This target is a ferritin family protein from the bacterial phylum Chloroflexota, and the sequence shown may be only one domain of it. Ferritin-like proteins are typically bundles of helices, many of which handle iron.

Target sequence: MVSENEKTLEGLRVAVQMEIDGKDFYLKASHESSNEMGRKLLESLSAEEDLHRQKFEQIYQTLRQKKSWPNIKLESTGEQHLKTLFAQQVEKLGTGITALTTELEAVDTAMDMENKSYDFYKARSRTATFAAEKDFYEAVAAEETVHHQLLRDYYDYLKDPVQWFAQKEHPSLDGG

The binder is a minibinder of 63 residues, with two helices that face the target.

Starting binder sequence: SELERAKRQIRLLRGYLKYLVELHKEARESGHEKDARIIKKIIFNVIRMIRRLRREVRRLEAQ

Computed backbone of the complex, before any changes:
């Protein structure tokens, strides 16, 4: 029977590899994007995955040396930046964006990746040995939910930009 | 028609404006002031577009 510490380290190795795979997927997809919006958004998601990888690596090294989960927090402001970037690109492009079928397929694959990552991190949280471990996996899982929501928004916008705008509620700001 | 297109654009921009107002609120509440300023500039641009389109609608309805 492996020790609890060894199970925790094994989970971290899997997490590191998942973040590497996600980073590489997003970077490749950004290079293959047919529009500036896709390139910027997918590059930013790649960078967010690399930040997750860096944190998991730090935790892994500390846990091996000190046998306890370090006091390392996920301090991401990337969620707001990504949403702001999306809004900026929608303002620039309006309903005039077109996308290749291959980009729609890549974004759809990315959403599936985010779902699988979410499921993995939630499972790790449920079986966490350390309280800080649980909190960290919950934080990463929450960010994967944000990534999925952003990708869904991007997919819907690419698929039918007119419908994307039409689905928004009317604002009450000017009574118009 | 030109009138119907302008009216449809106003509806689309109003929906987008609601989206932007919520996004601006989120940015302020999370302490992301630079993002909030960017979103506020977008909001002002959208309001100007709606105002211009409303003037065009009034012009077309007076014809």
């Amino acid at each position: 029977m492996v020790s609890e510490n060894e199970k925790t380290l094994e989970g971290l190795r899997v997490a590191v590899q998942m973040e590497i795979d996600g980073k590489d997927f997003y970077l490749k997809a950004s290079h293959e994007s047919s529009n500036e919006m896709g390139r910027k958004l997918l590059e930013s998601l790649s960078a967010e995955e690399d930040l997750h990888r860096q944190k998991f690596e730090q935790i892994y090294q500390t846990l091996r040396q000190k046998k306890s989960w370090p006091n390392i927090k996920l301090e991401s402001t990337g969620e707001q930046h990504l949403k702001t970037l999306f809004a900026q690109q929608v303002e620039k492009l309006g309903t005039g964006i077109t996308a290749l079928t291959t980009e729609l397929e890549a974004v759809d694959t990315a959403m599936d990746m985010e779902n699988k990552s979410y499921d993995f991190y939630k499972a790790r949280s449920r079986t966490a040995t350390f309280a800080a471990e649980k909190d960290f996996y919950e934080a990463v899982a929450a960010e994967e939910t944000v990534h999925h929501q952003l990708l869904r928004d991007y997919y819907d916008y690419l698929k039918d930009p007119v419908q994307w705008f039409a689905q928004k509620e009317h604002p009450s700001l000017d009574g118009g | 028609s030109e009138l119907e297109r302008a009216k449809r654009q106003i509806r689309l921009l109003r929906g987008y404006l609601k989206y932007l107002v919520e996004l601006h609120k989120e940015a302020r509440e999370s302490g992301h002031e630079k993002d909030a300023r960017i979103i506020k500039k977008i909001i002002f641009n959208v309001i100007r577009m709606i105002r211009r389109l409303r003037r065009e609608v009034r012009r077309l309805e007076a014809q």

The site is mostly helical. One stretch runs from Ser76 to Glu91 and mixes polar residues (Thr77, Gln80, Thr84, Gln88) with charged Lys83 and Glu91 and greasy Ala87 and Val90. A second stretch, Val162 to Glu169, offers Trp164, Phe165 and Ala166, then the charged pair Lys168 and Glu169. In the starting model, binder helix 1 reaches both stretches, while helix 2 lies along the first.

Every structure and outcome below comes from computer modelling; none has been tested in the laboratory. Each trial changes the current lead, which is replaced only when a variant is predicted to be better.

Trial 1: positions 16 and 50

With respect to the target, is the Tyr16→Val + Ile50→His variant predicted to be an improvement on the current lead?

Prediction: No, a large step backward. The lead stays as it was. Binder Tyr16, in helix 1, lies against the target's Val90, Glu91, Trp164 and Phe165, and its side chain hydrogen-bonds to the backbone of Ala87 and Glu91. Ile50, in helix 2, has no steady target contact. The variant gives no binding arrangement the model trusts. Valine is smaller and has neither ring nor hydroxyl, which may be why the site loses its hold.

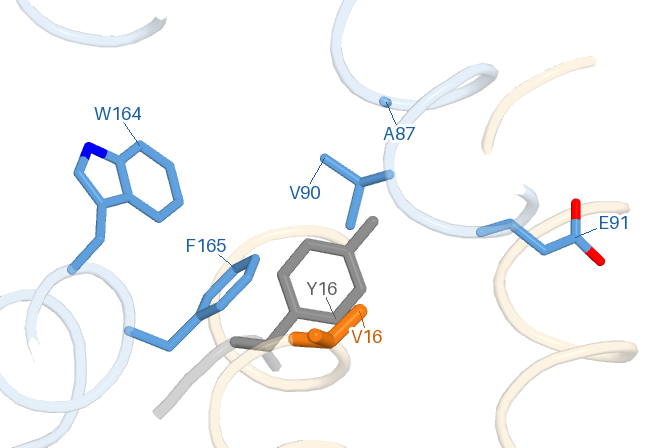
Tyr16→Val, with the old side chain in gray, the new one in orange and the target's Ala87, Val90, Glu91, Trp164 and Phe165 in blue. Dashes in these pictures mark polar contacts in a single prediction; a bond that most other predictions lack is treated as absent in the text.

Trial 2: positions 12 and 18

Does Leu12→Asp + Lys18→Phe improve complementarity at the interface with the target?

Prediction: No, binding worsens greatly, and the lead is kept. Both positions are in binder helix 1. Leu12 sits against the target's Phe165 and Ala166, and Lys18 forms a salt bridge with Glu169. No reliable pose emerges for the variant. A likely reason is mismatch: a charged aspartate meets a greasy patch, while phenylalanine cannot pair with the glutamate. The two effects cannot be separated.

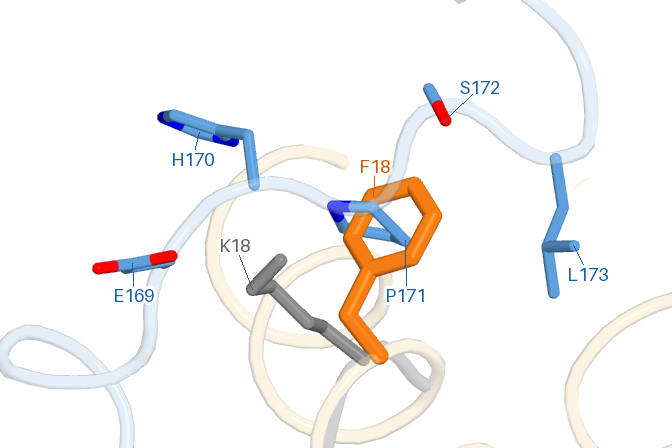
Lys18→Phe laid onto the earlier design's pose, with the target's Glu169, His170, Pro171, Ser172 and Leu173.

Trial 3: positions 16 and 42

Is the Tyr16→Phe + Ile42→Pro variant a stronger binder than the current lead?

Prediction: Yes, stronger, by a plain margin. Both changes are carried forward. Phe16 keeps the old tyrosine's contacts with the target's Val90, Glu91, Trp164 and Phe165 but gives up the hydrogen bonds to the backbone of Ala87 and Glu91. In helix 2, Ile42 touched Ala87, Gln88 and Glu91; Pro42 keeps only Glu91. Lys18 also loses its packing against Glu169. On contacts alone this looks like a loss, so they do not explain the gain. Phenylalanine's greasy ring may suit this pocket without the hydroxyl, but the pair shares the credit.

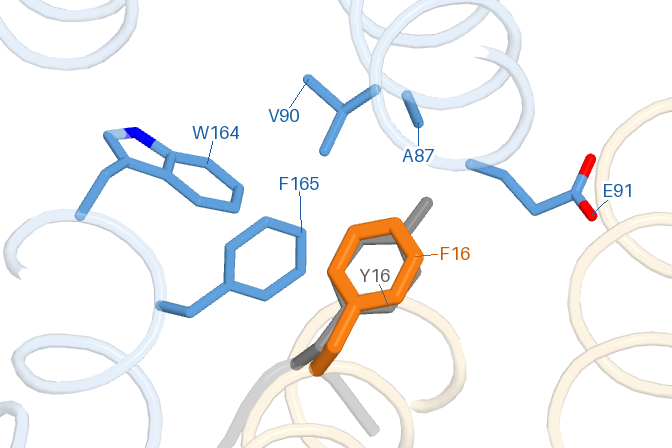
Tyr16→Phe beside the target's Ala87, Val90, Glu91, Trp164 and Phe165.

Trial 4: positions 8 and 27

In what direction, if any, would Arg8→Gln + Ala27→Pro move binding to the target?

Prediction: Downward, and far. The lead is unchanged. Both residues are in binder helix 1 and touch the target only lightly, Arg8 at Val162 and Ala27 at Gln80. With the changes, the model finds no dependable pose. Such slight contacts do not account for so large a fall. Proline often disturbs a helix, which may matter here, though the lead already tolerates one at position 42.

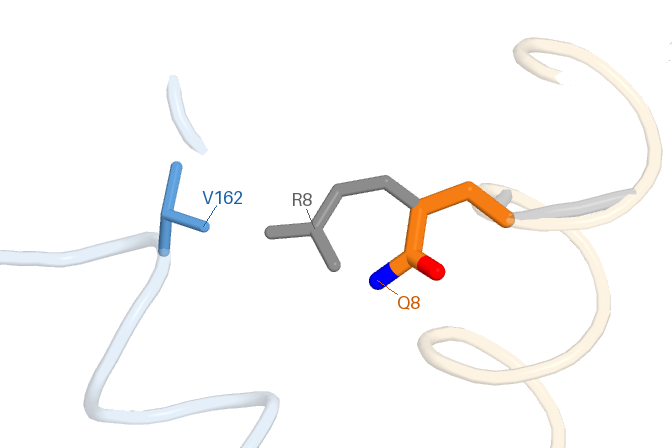
Arg8→Gln laid onto the earlier design's pose, near the target's Val162.

Trial 5: positions 35 and 37

Is the Asp35→Glu + Arg37→Glu variant an improvement over the current lead for binding the target?

Prediction: No, it's a step backward, and a large one. The lead stands. Asp35, in binder helix 2, rests against the target's Gln80 and Thr84; Arg37 has no steady contact with the target. The variant's pose cannot be trusted. Position 35 keeps its negative charge and gains only a little length, whereas position 37 swaps positive for negative. That reversal may be the more disruptive half, but this trial cannot show it.

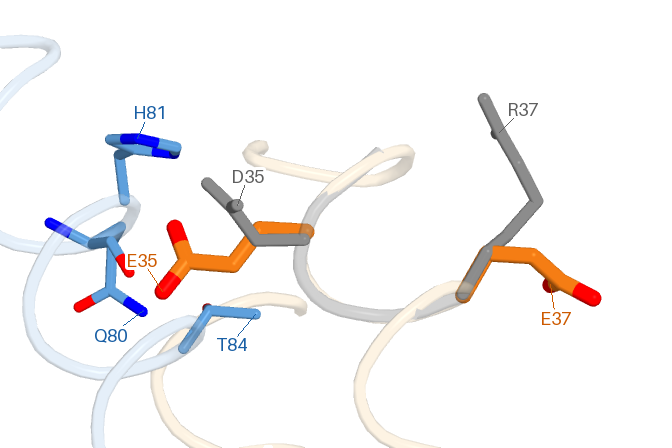
Asp35→Glu and Arg37→Glu laid onto the earlier design's pose, with the target's Gln80, His81 and Thr84.

Trial 6: positions 15 and 20

With respect to the target, is the Gly15→Gln + Leu20→Tyr variant predicted to be an improvement on the current lead?

Prediction: No, a step backward, again a large one. Nothing is carried forward. In binder helix 1, Gly15 lies lightly against the target's Lys168 and Glu169, and Leu20 brushes Ala87. The variant has no convincing pose. Both new side chains are larger than the old ones, so crowding is a plausible cause.

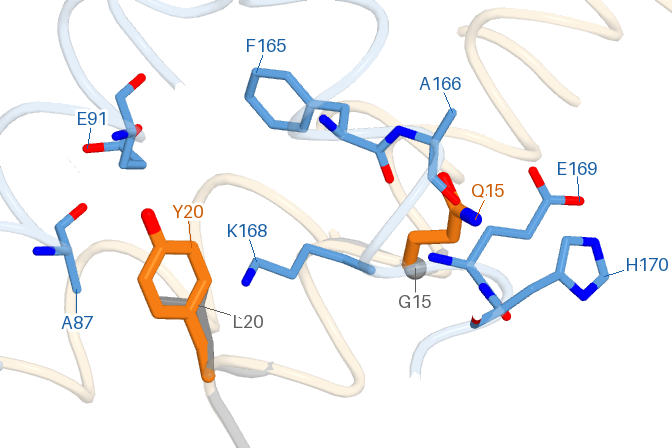
Gly15→Gln and Leu20→Tyr laid onto the earlier design's pose, with target residues including Ala87, Glu91, Phe165, Lys168 and Glu169.

Trial 7: positions 11 and 16

Does Arg11→Tyr + Phe16→Tyr improve complementarity at the interface with the target?

Prediction: No, binding worsens sharply, and the lead remains. Arg11, in binder helix 1, sits against the target's Glu169. Phe16 fills the space by Val90, Glu91, Trp164 and Phe165. The model no longer commits to a pose. Tyrosine at position 11 removes a positive charge that suits Glu169, which may contribute; the restored hydroxyl at position 16 may also count.

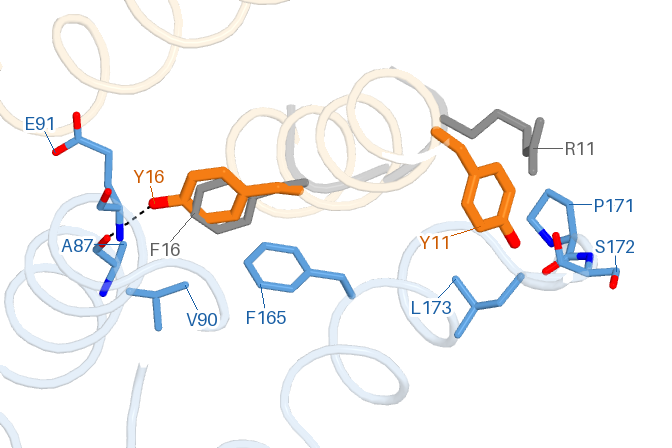
Arg11→Tyr and Phe16→Tyr, with target residues including Ala87, Val90, Glu91, Phe165 and Leu173.

Trial 8: positions 32 and 38

Is the His32→Asn + Ile38→Asp variant a stronger binder than the current lead?

Prediction: No, much weaker. The lead is retained. His32, in the loop between the binder's helices, rests on the target's Gln80, while Ile38, in helix 2, covers Thr84 and Gln88. The variant yields no arrangement worth reading for contacts. Aspartate trades a greasy surface for a charge with no evident partner there, a probable handicap, though the asparagine may share the blame.

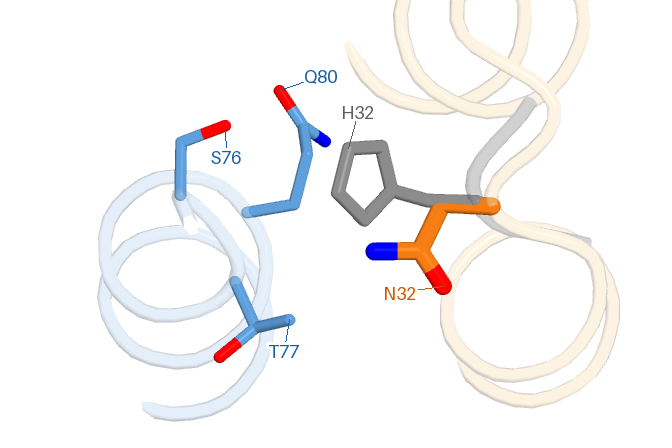
His32→Asn laid onto the earlier design's pose, with the target's Ser76, Thr77 and Gln80.

Trial 9: positions 16 and 19

In what direction, if any, would Phe16→Ile + Tyr19→Trp move binding to the target?

Prediction: Downward, by a wide margin. The lead does not change. Phe16 contacts the target's Val90, Glu91, Trp164 and Phe165; Tyr19, one turn along binder helix 1, contacts Trp164 and Lys168. With both altered, the pose becomes unreliable. Isoleucine is greasy but has no aromatic ring, so greasiness alone may not satisfy position 16. The bulkier tryptophan is a second possible cause.

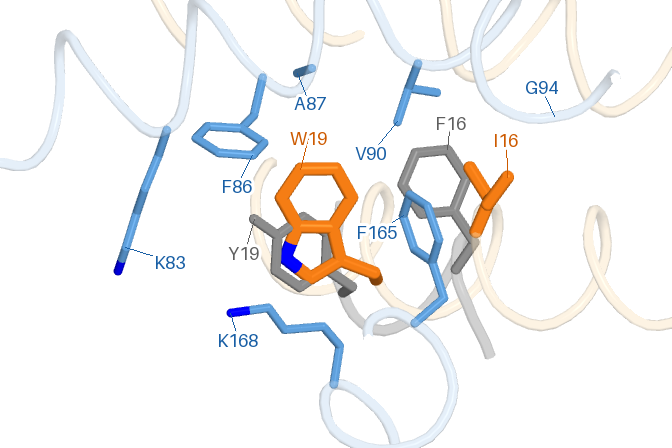
Phe16→Ile and Tyr19→Trp, with target residues including Phe86, Ala87, Val90, Phe165 and Lys168.

Trial 10: positions 35 and 49

Is the Asp35→Glu + Met49→Ile variant an improvement over the current lead for binding the target?

Prediction: No, it's a step backward, and a severe one. The lead holds. In binder helix 2, Asp35 rests against the target's Gln80 and Thr84, and Met49 just reaches Glu91. In the variant, neither position keeps a steady target contact. Both swaps are chemically mild, so the contacts record the loss without explaining it.

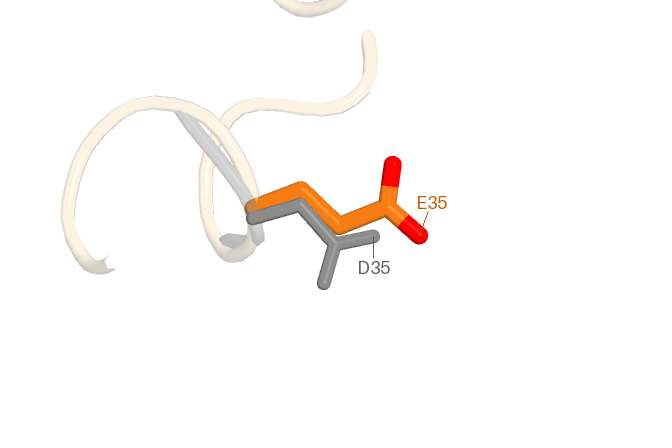
Asp35→Glu, with the old binder laid onto the new pose and no target residue close enough to be drawn.

Trial 11: positions 16 and 23

With respect to the target, is the Phe16→Tyr + Leu23→Val variant predicted to be an improvement on the current lead?

Prediction: No, a large step backward. The lead is kept. Phe16 lies among the target's Val90, Glu91, Trp164 and Phe165, and Leu23, further along binder helix 1, rests against the side of Lys83. The variant produces no trustworthy pose. Valine is shorter than leucine and may cover Lys83 less well, while tyrosine brings back a polar group. Either could matter.

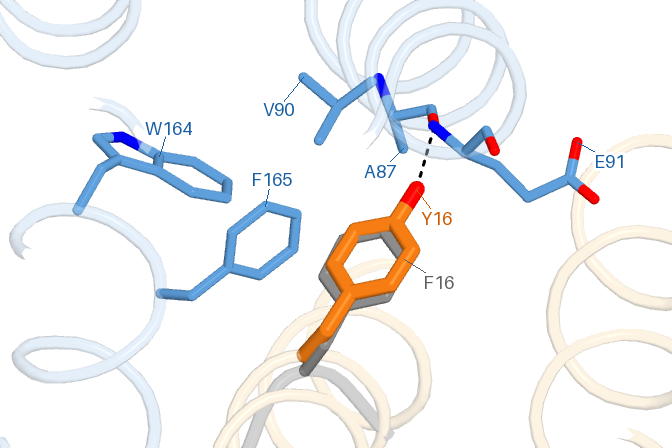
Phe16→Tyr beside the target's Ala87, Val90, Glu91, Trp164 and Phe165.

Trial 12: positions 16 and 39

Does Phe16→Glu + Ile39→Asn improve complementarity at the interface with the target?

Prediction: No, binding worsens greatly, and neither change is kept. Phe16 holds its place by the target's Val90, Glu91, Trp164 and Phe165; Ile39, in binder helix 2, touches Thr84. No credible pose results. Glutamate puts a negative charge among greasy residues and near the target's own Glu91, a likely source of trouble. Asparagine also makes position 39 more polar.

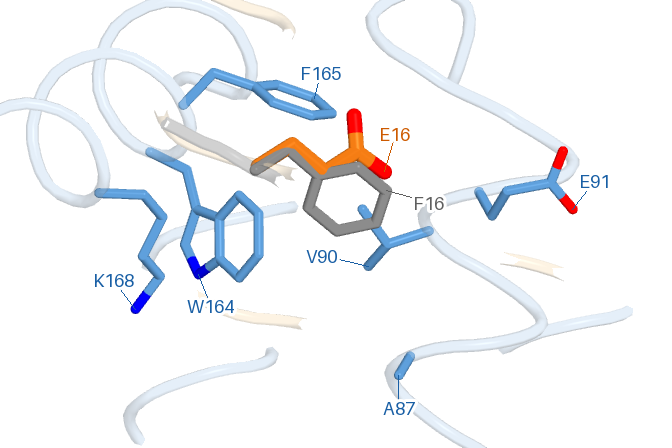
Phe16→Glu laid onto the earlier design's pose, with target residues including Val90, Glu91, Trp164 and Phe165.

Trial 13: positions 11 and 23

Is the Arg11→His + Leu23→Lys variant a stronger binder than the current lead?

Prediction: No, far weaker. The lead stays in place. Arg11 sits against the target's Glu169 and Leu23 against Lys83, both from binder helix 1. The variant adopts a different pose in which neither position has a steady target contact. Lysine facing Lys83 sets like charges together, and histidine is less reliably positive than arginine, so both contacts are plausibly weakened.

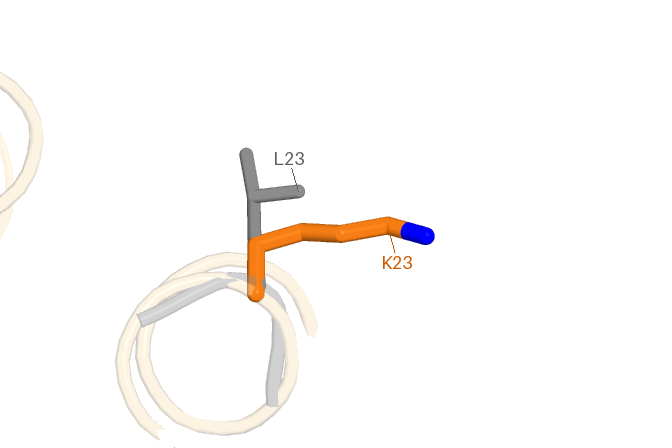
Leu23→Lys, with the old binder laid onto the new pose and no target residue close enough to be drawn.

Trial 14: positions 38 and 46

In what direction, if any, would Ile38→Arg + Val46→Ser move binding to the target?

Prediction: Downward, and steeply. The lead is untouched. Ile38, in binder helix 2, covers the target's Thr84 and Gln88; Val46 makes only a light contact with Glu91. The model offers no firm pose for the variant. Arginine, like the aspartate tried at position 38, replaces a greasy side chain with a charged one, which may be what this spot resists. The serine cannot be ruled out.

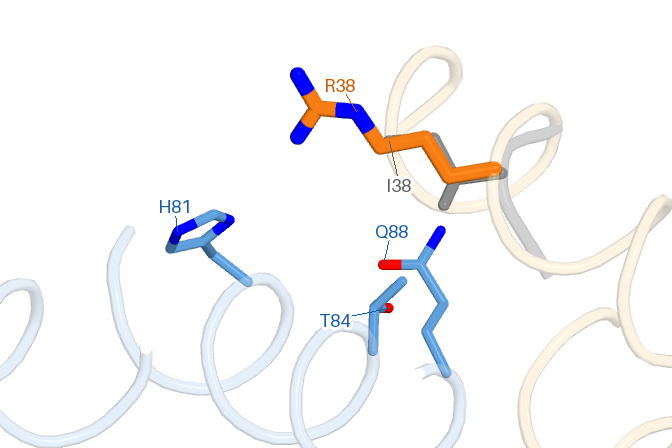
Ile38→Arg beside the target's His81, Thr84 and Gln88.

Trial 15: positions 15 and 23

Is the Gly15→Tyr + Leu23→Gln variant an improvement over the current lead for binding the target?

Prediction: No, it's a step backward, and a big one. The lead remains. In binder helix 1, Tyr15 gains fuller contact with the target's Lys168 and Glu169 than Gly15 had. Gln23, however, only skims Gln80 and Lys83, where Leu23 sat firmly against Lys83. Losing a greasy side chain there may hurt, yet the contacts do not fully explain so large a drop.

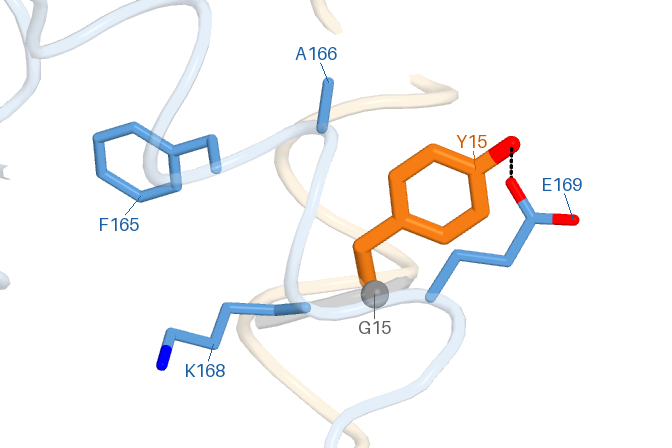
Gly15→Tyr beside the target's Phe165, Ala166, Lys168 and Glu169.

Trial 16: positions 35 and 44

With respect to the target, is the Asp35→Glu + Phe44→Asp variant predicted to be an improvement on the current lead?

Prediction: Yes, a plain improvement. Both changes are carried forward. In binder helix 2, Glu35 keeps Asp35's contacts with the target's Gln80 and Thr84 and adds His81. Position 44 has no steady target contact before or after. Glutamate's extra length may help it reach His81. Still, the same change at position 35 came with large losses beside other partners, so the gain belongs to the pair.

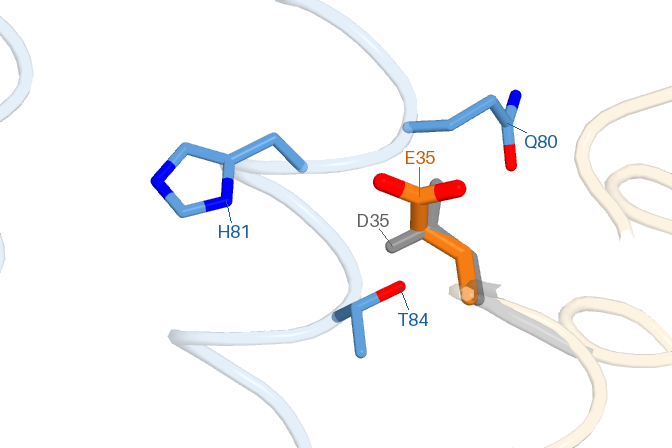
Asp35→Glu beside the target's Gln80, His81 and Thr84.

Trial 17: positions 11 and 15

Does Arg11→Glu + Gly15→Ser improve complementarity at the interface with the target?

Prediction: No, binding worsens markedly, and the lead is kept. Arg11 forms a salt bridge with the target's Glu169, and Gly15 lightly touches Lys168 and Glu169. In the variant the pose shifts and both positions lose steady contact. Tyr19 also comes away from Lys168, and Pro42 from Gln88. Glutamate facing Glu169 would turn attraction into repulsion, a reasonable explanation, though the serine came with it.

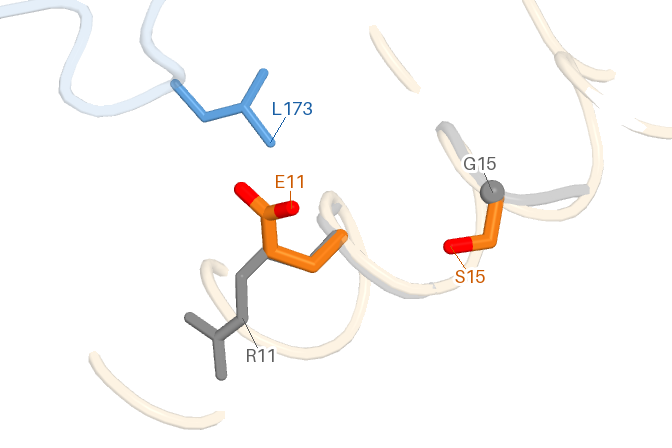
Arg11→Glu and Gly15→Ser, with the old binder laid onto the new pose, near the target's Leu173.

Trial 18: positions 16 and 42

Is the Phe16→Tyr + Pro42→Ile variant a stronger binder than the current lead?

Prediction: No, much weaker. The lead stands. Tyr16 hydrogen-bonds through its side chain to the backbone of the target's Ala87 and still meets Val90, Trp164 and Phe165, but not Glu91. Ile42 touches Ala87 as well as Gln88 and Glu91, which Pro42 already reached. The pose shifts, and Asn45 loses its packing against Glu91. More contacts at the changed positions do not bring a better prediction, and the contacts do not show why.

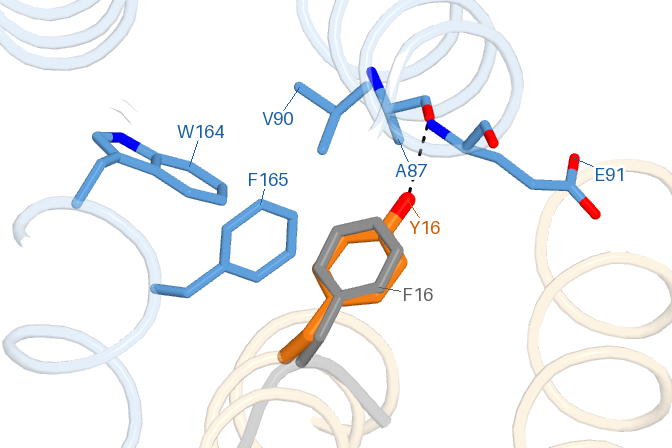
Phe16→Tyr beside the target's Ala87, Val90, Glu91, Trp164 and Phe165.

The final design

The overall best is the lead set in Trial 16. It carries Tyr16→Phe, Asp35→Glu, Ile42→Pro and Phe44→Asp, and is predicted to be far better than the start.

Final binder sequence: SELERAKRQIRLLRGFLKYLVELHKEARESGHEKEARIIKKPIDNVIRMIRRLRREVRRLEAQ

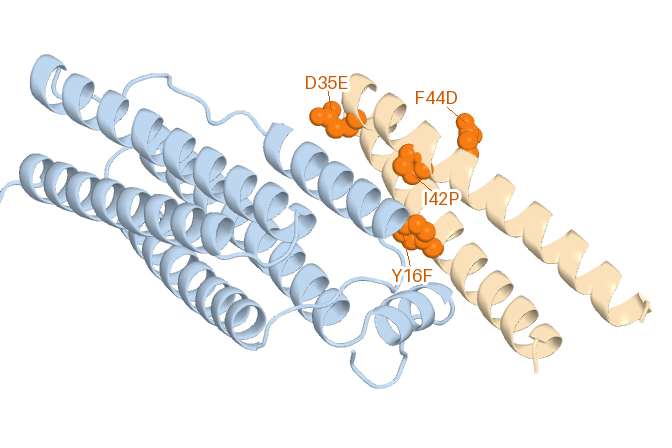
The whole final complex, with the target in pale blue, the binder in pale orange and the side chains that differ from the start as orange spheres.

What this target wants from a binder

The predictions favor a greasy, aromatic residue at position 16, set among the target's Val90, Glu91, Trp164 and Phe165. Phenylalanine serves in the best design; valine, isoleucine and glutamate all came with large losses. Tyrosine worked in the start but fared badly whenever it returned. Leu12 against Phe165 and Ala166, and Tyr19 against Trp164 and Lys168, complete this part of helix 1.

Charge matters at the edges. Arg11 suits Glu169, and tyrosine, histidine and glutamate there all accompanied large drops. Glu26 pairs with Lys83, while Leu23 covers the same lysine; valine, lysine and glutamine did not replace it successfully.

On helix 2, the predictions favor Ile38 and Ile39 near Thr84, with Ile38 also reaching Gln88. Glu35 sits by Gln80, His81 and Thr84, and Asn45 hydrogen-bonds to Glu91. Proline at position 42 and aspartate at position 44 belong to the best design, but neither was tested alone.

The choices to avoid are charged side chains at positions 12, 16 and 38, a negative charge facing Glu169, and a positive one facing Lys83. Replacing Gly15 also looks risky. Because changes always came in pairs, these are leanings, not proofs, and a longer list of contacts did not guarantee a better prediction.